Researcher: How does a nanobody grip a surface where acidic side chains sit among arginines and histidines? The site is on PagP, the lipid IV(A) palmitoyltransferase of Aquitalea, and spans helix, strand and loop residues.

Target: MSAYTRFTTTLVLGSALSCLLSSPARADSWLETASNEVQHVWNDGTLDAYLPLNTYHMRWAYTKEKIAEFNENPWGFGLGRSLRDDNDNWHALYAMAFLDSHKKVEPIAGYAYTHPFVRLGEWRAEIGYTAFITSRTDTLHSFPFPGVLPLVGISYGNLTINSTYIPGGKGNGNVLFTFAHYHF

Starting nanobody: QVQLQQSGGGLVQAGGSLRLSCAASGRTFDIPYIGWFRQAPGKEREFVGGIYKSGSYTTYADSVRGRFTISRDDAKATVYLQMNSLKPEDTAVYYCATRDGSETNLRAPGPLIWGQGTQVTVSS

Folding the sequences together gives this model.
């Protein structure tokens, strides 16, 4: 197993662990709030479909030889439920599976929230986050682990393109993942 | 297509109560969100509140929070606006509205399906 795979996995795991530790003293109140939000999106939201578009490995973070080894075509598909609140914030539950950088299947499920900081007609520019659980064949023998990542996006009506940045160090992370979703 | 038929309303003294009804027809009652708006004479139409399809989540404008309650009865395909502690400032034509499709934010751009309107007059 290469150092890239282990470091990329560790970075995502570390981010997830940091987010889990950020609110231990308020877990009962926070869990009730999270449960209510999940129930709201599930019961009151409607269907979304997700399509992974691209995995871009930052060229300043990797050698040409290593870039050539990576898969940047994250073929996959997802489904979910989402709604817009009265402030036009997007609340979503989703599940997706796609090919990772080494053409292995990576399932992911989570929650997403974005706020439109620009609105122009049916256009929105949005910023937010996703909190998720994922599994990778190169991490913990495929044992699931949590993560939190930032989201940005541009939407027109019911179609959205989102990107997230997965930070890293030398030879690991520093990946821009881009996906689309459509709200039915 | 969905059609909204309103009922209720009328004249009431300040401090009184009224219940407005908004019955949906046309297709099965699977509308993600139904909202209430009101328009006082000489003013723009303003959002009052709304309810999601589960019936468990409602939103309200600050001016009516605590006094108005929205509920739904899926068996009758009807949404209710219970107005308590009415004030003369609540005098307006009240409209229910929804969006054709899945959008739950009724204040976003795009066409709405409106009920016919119901006059509510609160005397001092």
């Amino acid at each position: 197993m290469s150092a890239y795979t282990r470091f990329t996995t560790t970075l995502v795991l570390g981010s997830a662990l940091s987010c889990l530790l950020s609110s231990p003293a308020r877990a009962d109140s926070w869990l009730e709030t999270a449960s209510n939000e999940v129930q709201h999106v599930w019961n009151d939201g409607t269907l979304d479909a997700y399509l992974p578009l691209n995995t871009y490995h930052m060229r300043w973070a990797y050698t040409k030889e290593k870039i050539a080894e990576f898969n940047e075509n994250p073929w996959g598909f997802g489904l979910g439920r989402s709604l817009r609140d009265d402030n036009d914030n997007w609340h979503a539950l989703y599940a997706m599976a796609f090919l990772d950088s080494h053409k292995k299947v990576e399932p992911i499920a989570g929650y997403a929230y974005t706020h439109p900081f620009v609105r122009l007609g049916e256009w929105r520019a949005e910023i937010g986050y996703t909190a998720f659980i994922t599994s990778r064949t190169d991490t913990l023998h495929s044992f699931p682990f949590p993560g939190v990542l930032p989201l940005v996006g541009i939407s027109y009506g019911n179609l959205t393109i989102n990107s997230t940045y997965i930070p890293g160090g030398k030879g690991n992370g520093n990946v821009l993942f881009t996906f689309a979703h459509y709200h039915f | 297509q969905v059609q909204l038929q309103q009922s209720g309303g009328g004249l009431v003294q300040a401090g009184g109560s009224l219940r407005l009804s908004c019955a949906a027809s046309g297709r099965t009652f699977d509308i993600p969100y139904i909202g209430w708006f009101r328009q006082a004479p000489g003013k723009e139409r303003e959002f009052v509140g709304g309810i999601y399809k589960s019936g468990s989540y409602t939103t309200y404008a600050d001016s009516v929070r605590g006094r108005f309650t929205i509920s739904r009865d899926d068996a009758k395909a009807t949404v209710y606006l219970q107005m308590n502690s009415l004030k003369p400032e609540d005098t307006a034509v009240y409209y229910c509205a929804t969006r054709d499709g899945s959008e739950t934010n009724l204040r976003a751009p795009g066409p709405l399906i409106w009920g016919q309107g119901t006059q509510v007059t609160v005397s001092s």

Modeller: Numbering runs sequentially along each chain, and every change is in the nanobody. The structures are predicted, and each effect on binding comes from a computed interface score rather than an experiment. Each design is compared with the template, the best so far.

Researcher: What does glycine in place of Ser102, in CDR3, do?

Modeller: It ranks level with the template, which stays. Serine packs on the target's Thr46 and hydrogen-bonds to His183 and the Phe184 backbone. Glycine bonds only to His183, through its own backbone, so the hydroxyl seems dispensable.

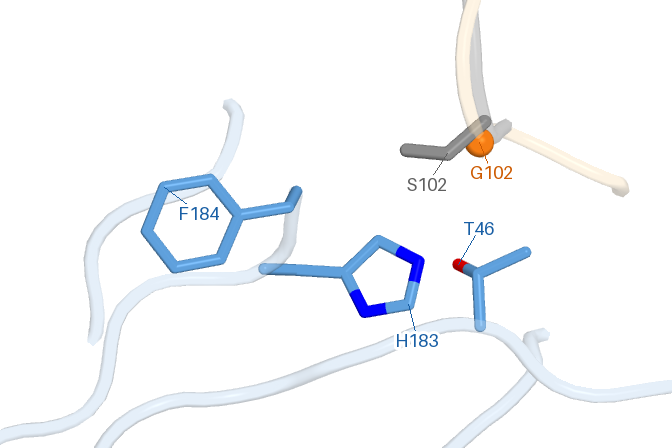
Glycine in place of Ser102 near target Thr46, His183 and Phe184, with old side chains gray, new ones orange and target residues blue. Dashes in these pictures mark polar contacts in a single prediction; a bond that most other predictions lack is treated as absent in the text.

Researcher: And arginine in place of Lys53, in CDR2?

Modeller: The score hardly moves, so lysine stays. Arginine trades packing on target Asp44 and a hydrogen bond to the Gly45 backbone for a bond to the Asn43 backbone. Either side chain leaves a positive charge near target Arg81.

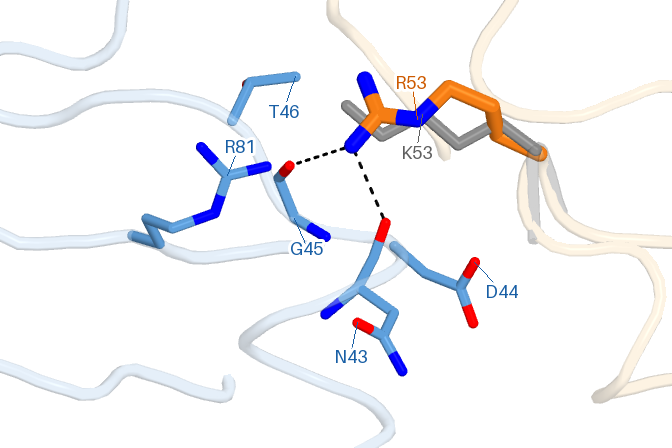
Arginine in place of Lys53, with target Asn43, Asp44, Gly45 and Arg81.

Researcher: What about lysine in place of Ser102?

Modeller: That is expected to hurt. Lysine packs on target His183 and Phe184 and bonds to their backbones, but the binder's Ser102 and Pro32 contacts with target Thr46 vanish, as does Lys53's packing on target Asp44. A long side chain may shift its neighbours.

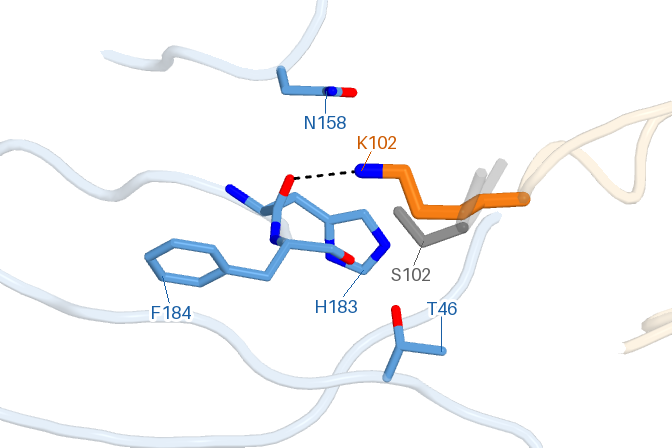
Lysine in place of Ser102, with target Thr46, His183 and Phe184.

Researcher: Take histidine in place of Tyr52, in CDR2, with tryptophan in place of Ala108, in CDR3.

Modeller: This design ranks far worse and has no reliable predicted pose. In the template, Tyr52 rests against target His40 and Asp44, while Ala108 just grazes Asp88 and Arg119. The smaller ring could weaken packing, or tryptophan could crowd the interface.

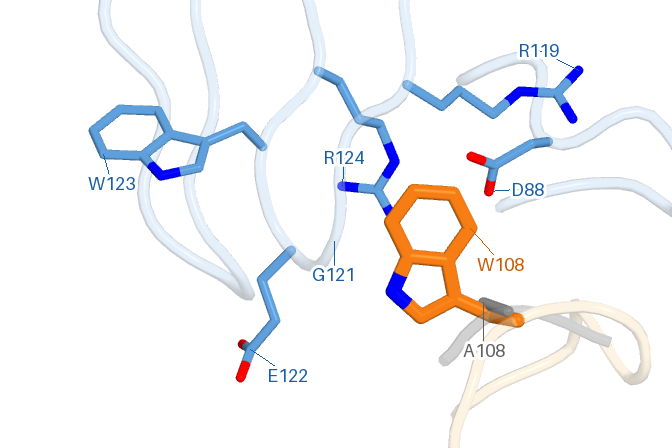
Tryptophan in place of Ala108, with target Asp88, Arg119, Gly121 and Trp123.

Researcher: How does phenylalanine in place of Tyr57, in CDR2, fare?

Modeller: It is about equal by the score and is not kept. The hydroxyl's bond to the backbone of target Asn36 goes, but the ring packs on Asn36 and still on His40, which apparently suffices.

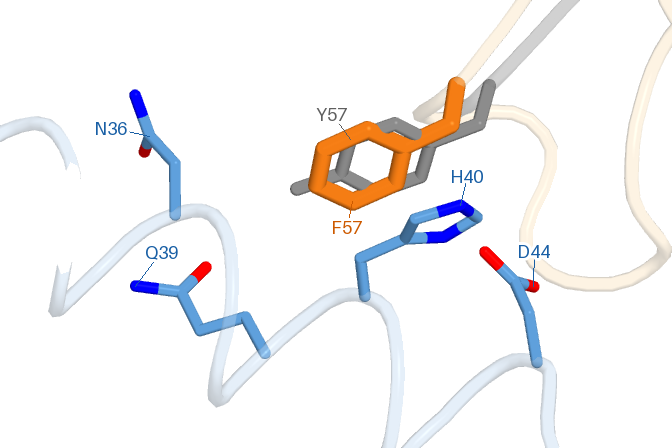
Phenylalanine in place of Tyr57, with target Asn36, Gln39 and His40.

Researcher: Suppose we put glutamate in place of Tyr52 and aspartate in place of Thr104, in CDR3.

Modeller: The pair is far inferior by the score, and its placement is uncertain. Tyr52 normally lies on target Asp44, and Thr104 bonds to the backbone of target Arg84, next to Asp85. New carboxylates could be repelled at either spot. Both designs lacking Tyr52 lose their pose, though neither isolates it.

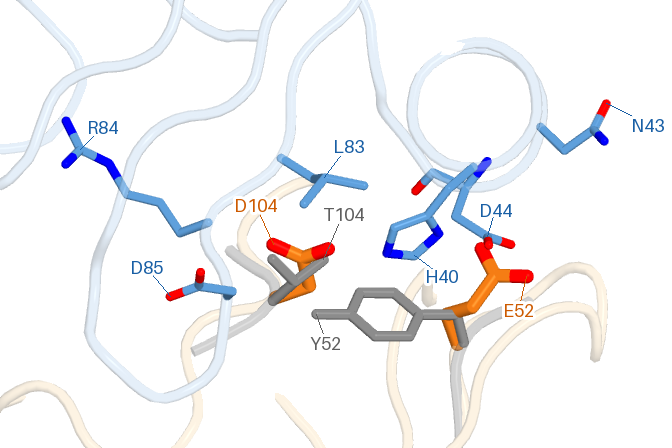
Glutamate in place of Tyr52 and aspartate in place of Thr104, laid onto the template's pose, with target His40, Asp44, Arg84 and Asp85.

Researcher: What comes of lysine in place of Ser56, in CDR2, and lysine in place of Arg107, in CDR3?

Modeller: Together they rank better and become the template. Position 56 has no lasting target contact before or after. Lys107 packs on target Asp86, where arginine bonded to the backbone, and the binder's Asn105 gains packing on target Asp85. Extra positive charge may suit this acidic site, but neither change can be credited alone.

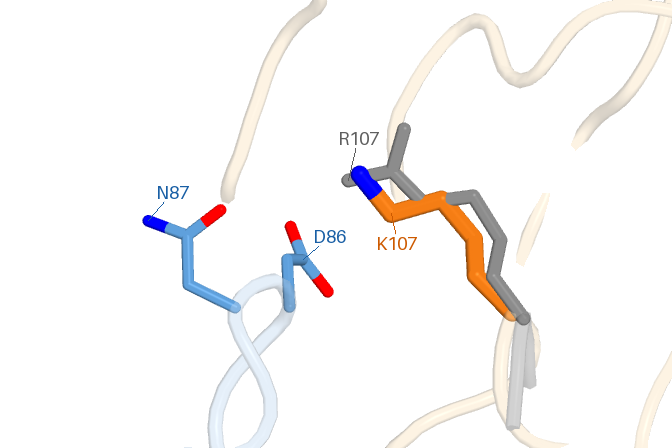
Lysine in place of Arg107, with target Asp86 and Asn87.

Researcher: And leucine in place of Tyr33, in CDR1, with isoleucine in place of Ser102?

Modeller: These are expected to hurt, so both are dropped. Leucine cannot make tyrosine's hydrogen bond to target Asp86, and the framework's Phe47 also leaves that residue. Isoleucine packs on target Thr46, His183 and Phe184 but loses serine's bond to the Phe184 backbone. Either change could be responsible.

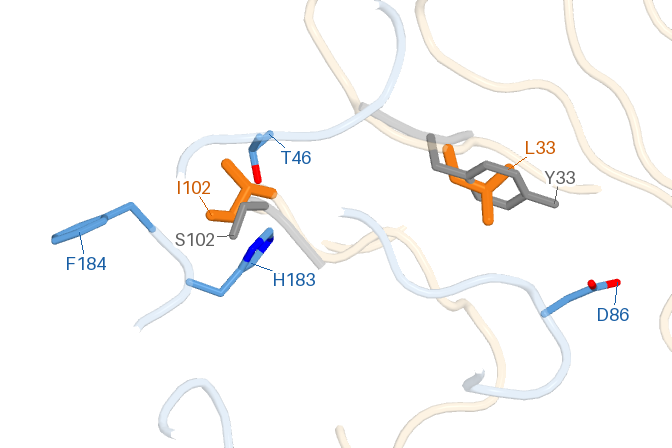
Isoleucine in place of Ser102 and leucine in place of Tyr33, with target Thr46, Asp86, His183 and Phe184.

Researcher: What happens with threonine in place of Glu103, in CDR3?

Modeller: It ranks worse. Glutamate sits uncomfortably near target Asp88, but it packs on Arg84, and in the starting design it forms a salt bridge with Arg124. Threonine makes no stable contact, so losing that reach presumably outweighs relieving the repulsion.

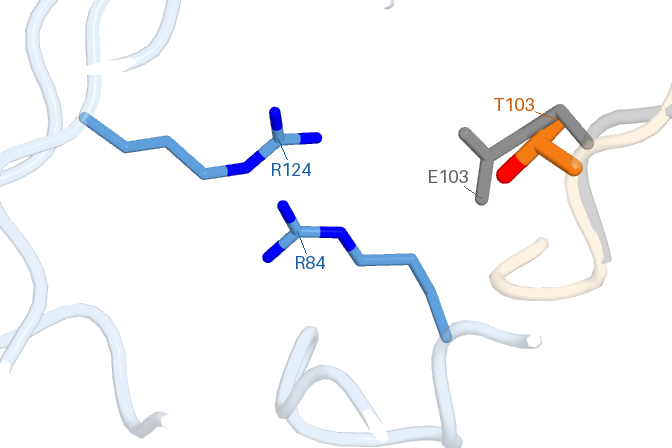
Threonine in place of Glu103, with target Arg84 and Arg124.

Researcher: Consider valine in place of Pro32, in CDR1, and aspartate in place of Asn105, in CDR3.

Modeller: The design is inferior by a wide margin. Valine, like proline, only brushes target Thr46. Asn105 packs on target Asp85 and Asp86 and hydrogen-bonds to Asp88, whereas aspartate presses a negative charge against Asp88. That repulsion is the likelier cause, despite a new salt bridge to target Arg119.

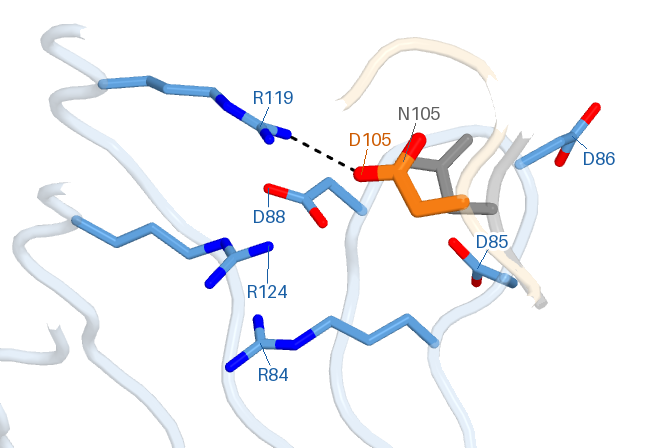
Aspartate in place of Asn105, with target Asp85, Asp86, Asp88 and Arg119.

Researcher: How about tyrosine in place of Pro32 with threonine in place of Gly101, in CDR3?

Modeller: This pair is superior by the score and is carried forward. Tyrosine turns a glancing touch on target Thr46 into real packing, and the binder's Lys53 no longer sits close to target Arg81. Position 101 has no persistent target contact either way, though threonine might stiffen the loop and share the credit.

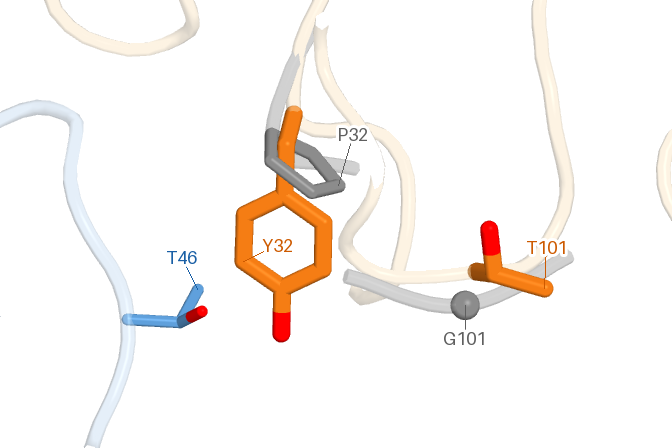
Tyrosine in place of Pro32 and threonine in place of Gly101, with target Thr46.

Researcher: What does arginine in place of Tyr33 do?

Modeller: It is expected to help, and joins the template. Tyrosine's hydrogen bond to target Asp86 becomes a salt bridge. This change stands alone, so it is good evidence that the predictions favor a positive partner for that carboxylate.

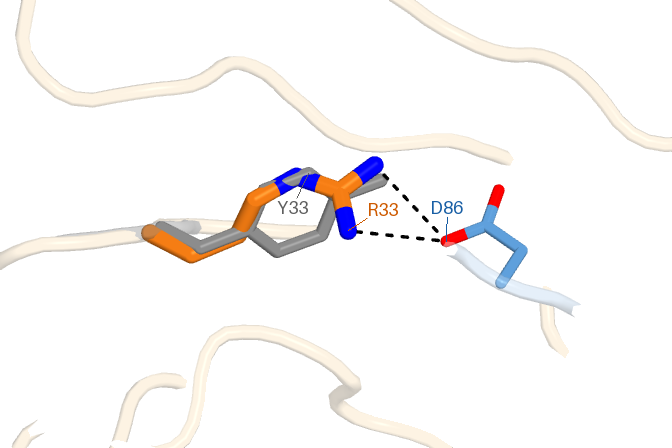
Arginine in place of Tyr33, with target Asp86.

Researcher: And glutamine in place of Tyr32 with arginine in place of Ser54, in CDR2?

Modeller: That ranks much worse. Glutamine still packs on target Thr46. Serine, however, holds target Asp44 through both backbone and hydroxyl, while arginine turns to Asn43 and brings its charge near Arg81. The binder's Lys53 also loses its backbone bond to Asp44. I suspect position 54, although the changes are not separated.

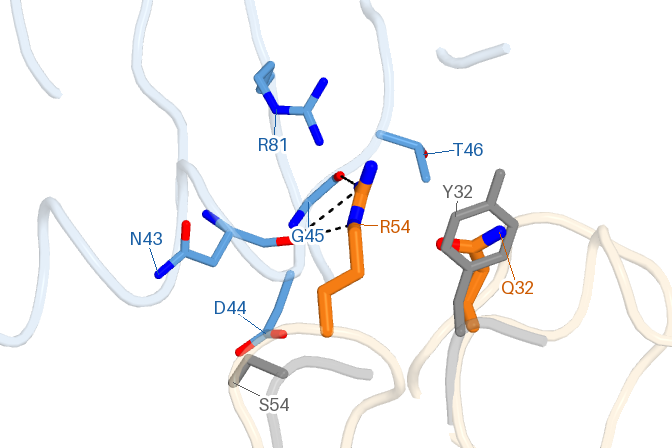
Arginine in place of Ser54 and glutamine in place of Tyr32, with target Asn43, Asp44, Thr46 and Arg81.

Researcher: Take histidine in place of Tyr32 and glutamine in place of Tyr57.

Modeller: They are expected to make little difference, and the template stands. Histidine keeps the packing on target Thr46. Glutamine loses the bond to the backbone of target Asn36 but stays against His40, suggesting that packing there needs no aromatic ring.

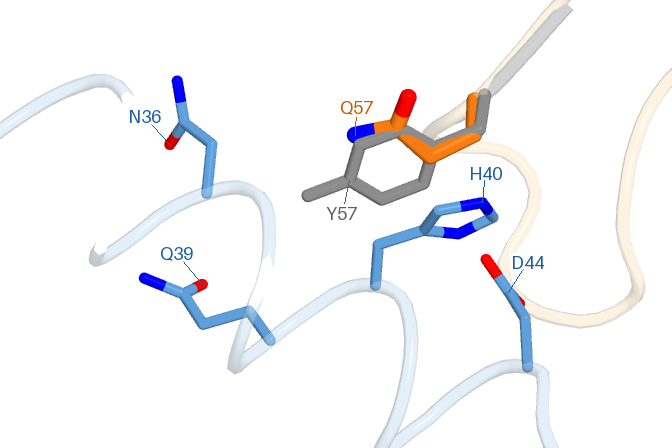
Glutamine in place of Tyr57, with target Asn36, Gln39 and His40.

Researcher: What of isoleucine in place of Thr59, in CDR2, with serine in place of Ala108?

Modeller: The result is far inferior by the score. Threonine's hydroxyl bonds to target Asp86, which isoleucine scarcely reaches, while serine skims target Asp88 just as alanine does. The lost hydroxyl is the more plausible cause, even though the binder's Leu106 gains a backbone bond to Asp86.

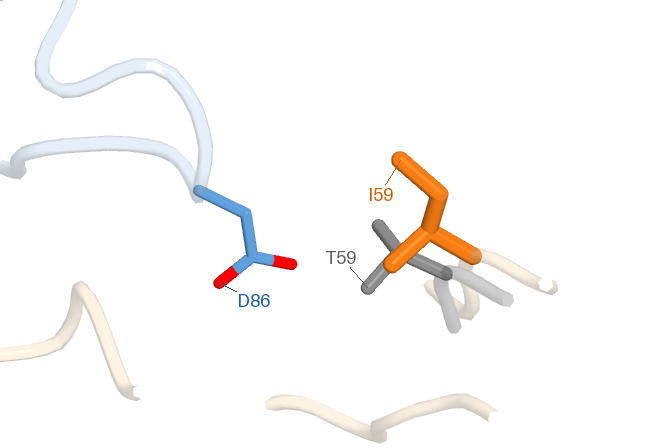
Isoleucine in place of Thr59, with target Asp86.

Researcher: And threonine in place of Ser54?

Modeller: It ranks about the same, so serine stays. Threonine preserves the backbone and hydroxyl bonds to target Asp44, and its added packing on Asn43 and Asp44 brings no evident gain.

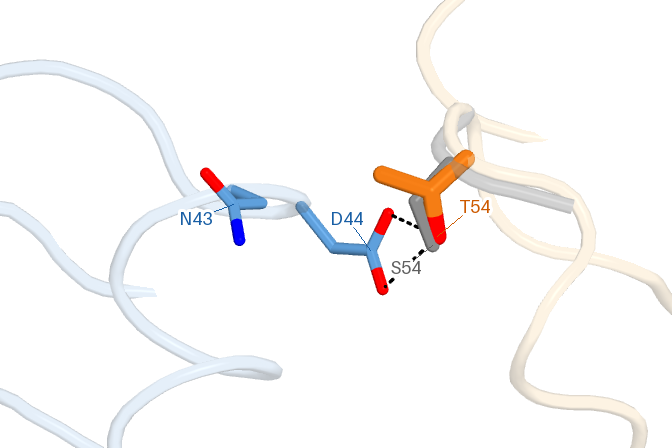
Threonine in place of Ser54, with target Asn43 and Asp44.

Researcher: Which design is best overall?

Modeller: The one carrying Tyr32, Arg33, Lys56, Thr101 and Lys107. It ranks far better than the start, and its interface is predicted with confidence.

Final nanobody: QVQLQQSGGGLVQAGGSLRLSCAASGRTFDIYRIGWFRQAPGKEREFVGGIYKSGKYTTYADSVRGRFTISRDDAKATVYLQMNSLKPEDTAVYYCATRDTSETNLKAPGPLIWGQGTQVTVSS

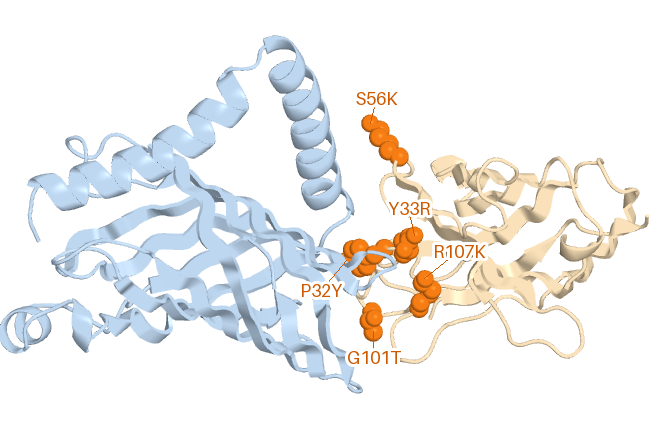
The whole final complex, with the target pale blue, the binder pale orange and side chains that differ from the start as orange spheres.

Researcher: So what does this target want from a binder?

Modeller: The predictions favor positive or hydrogen-bonding partners for its aspartates. Target Asp86 is a hub, met by the binder's Arg33 and Thr59, with Phe47 and Lys107 packed against it. Target Asp44 suits a small hydroxyl side chain at binder position 54 and probably the Tyr52 ring, while target Asp88 suits the neutral amide of Asn105.

Elsewhere, they favor packing on target Thr46 from position 32 and on His40 from position 57, both fairly tolerant, along with a small residue at 102 and glutamate over threonine at 103. They argue against bulk at 54 or 102 and, mostly from paired changes, against new acids beside the target's aspartates or hydrophobic replacements for the polar partners of Asp86.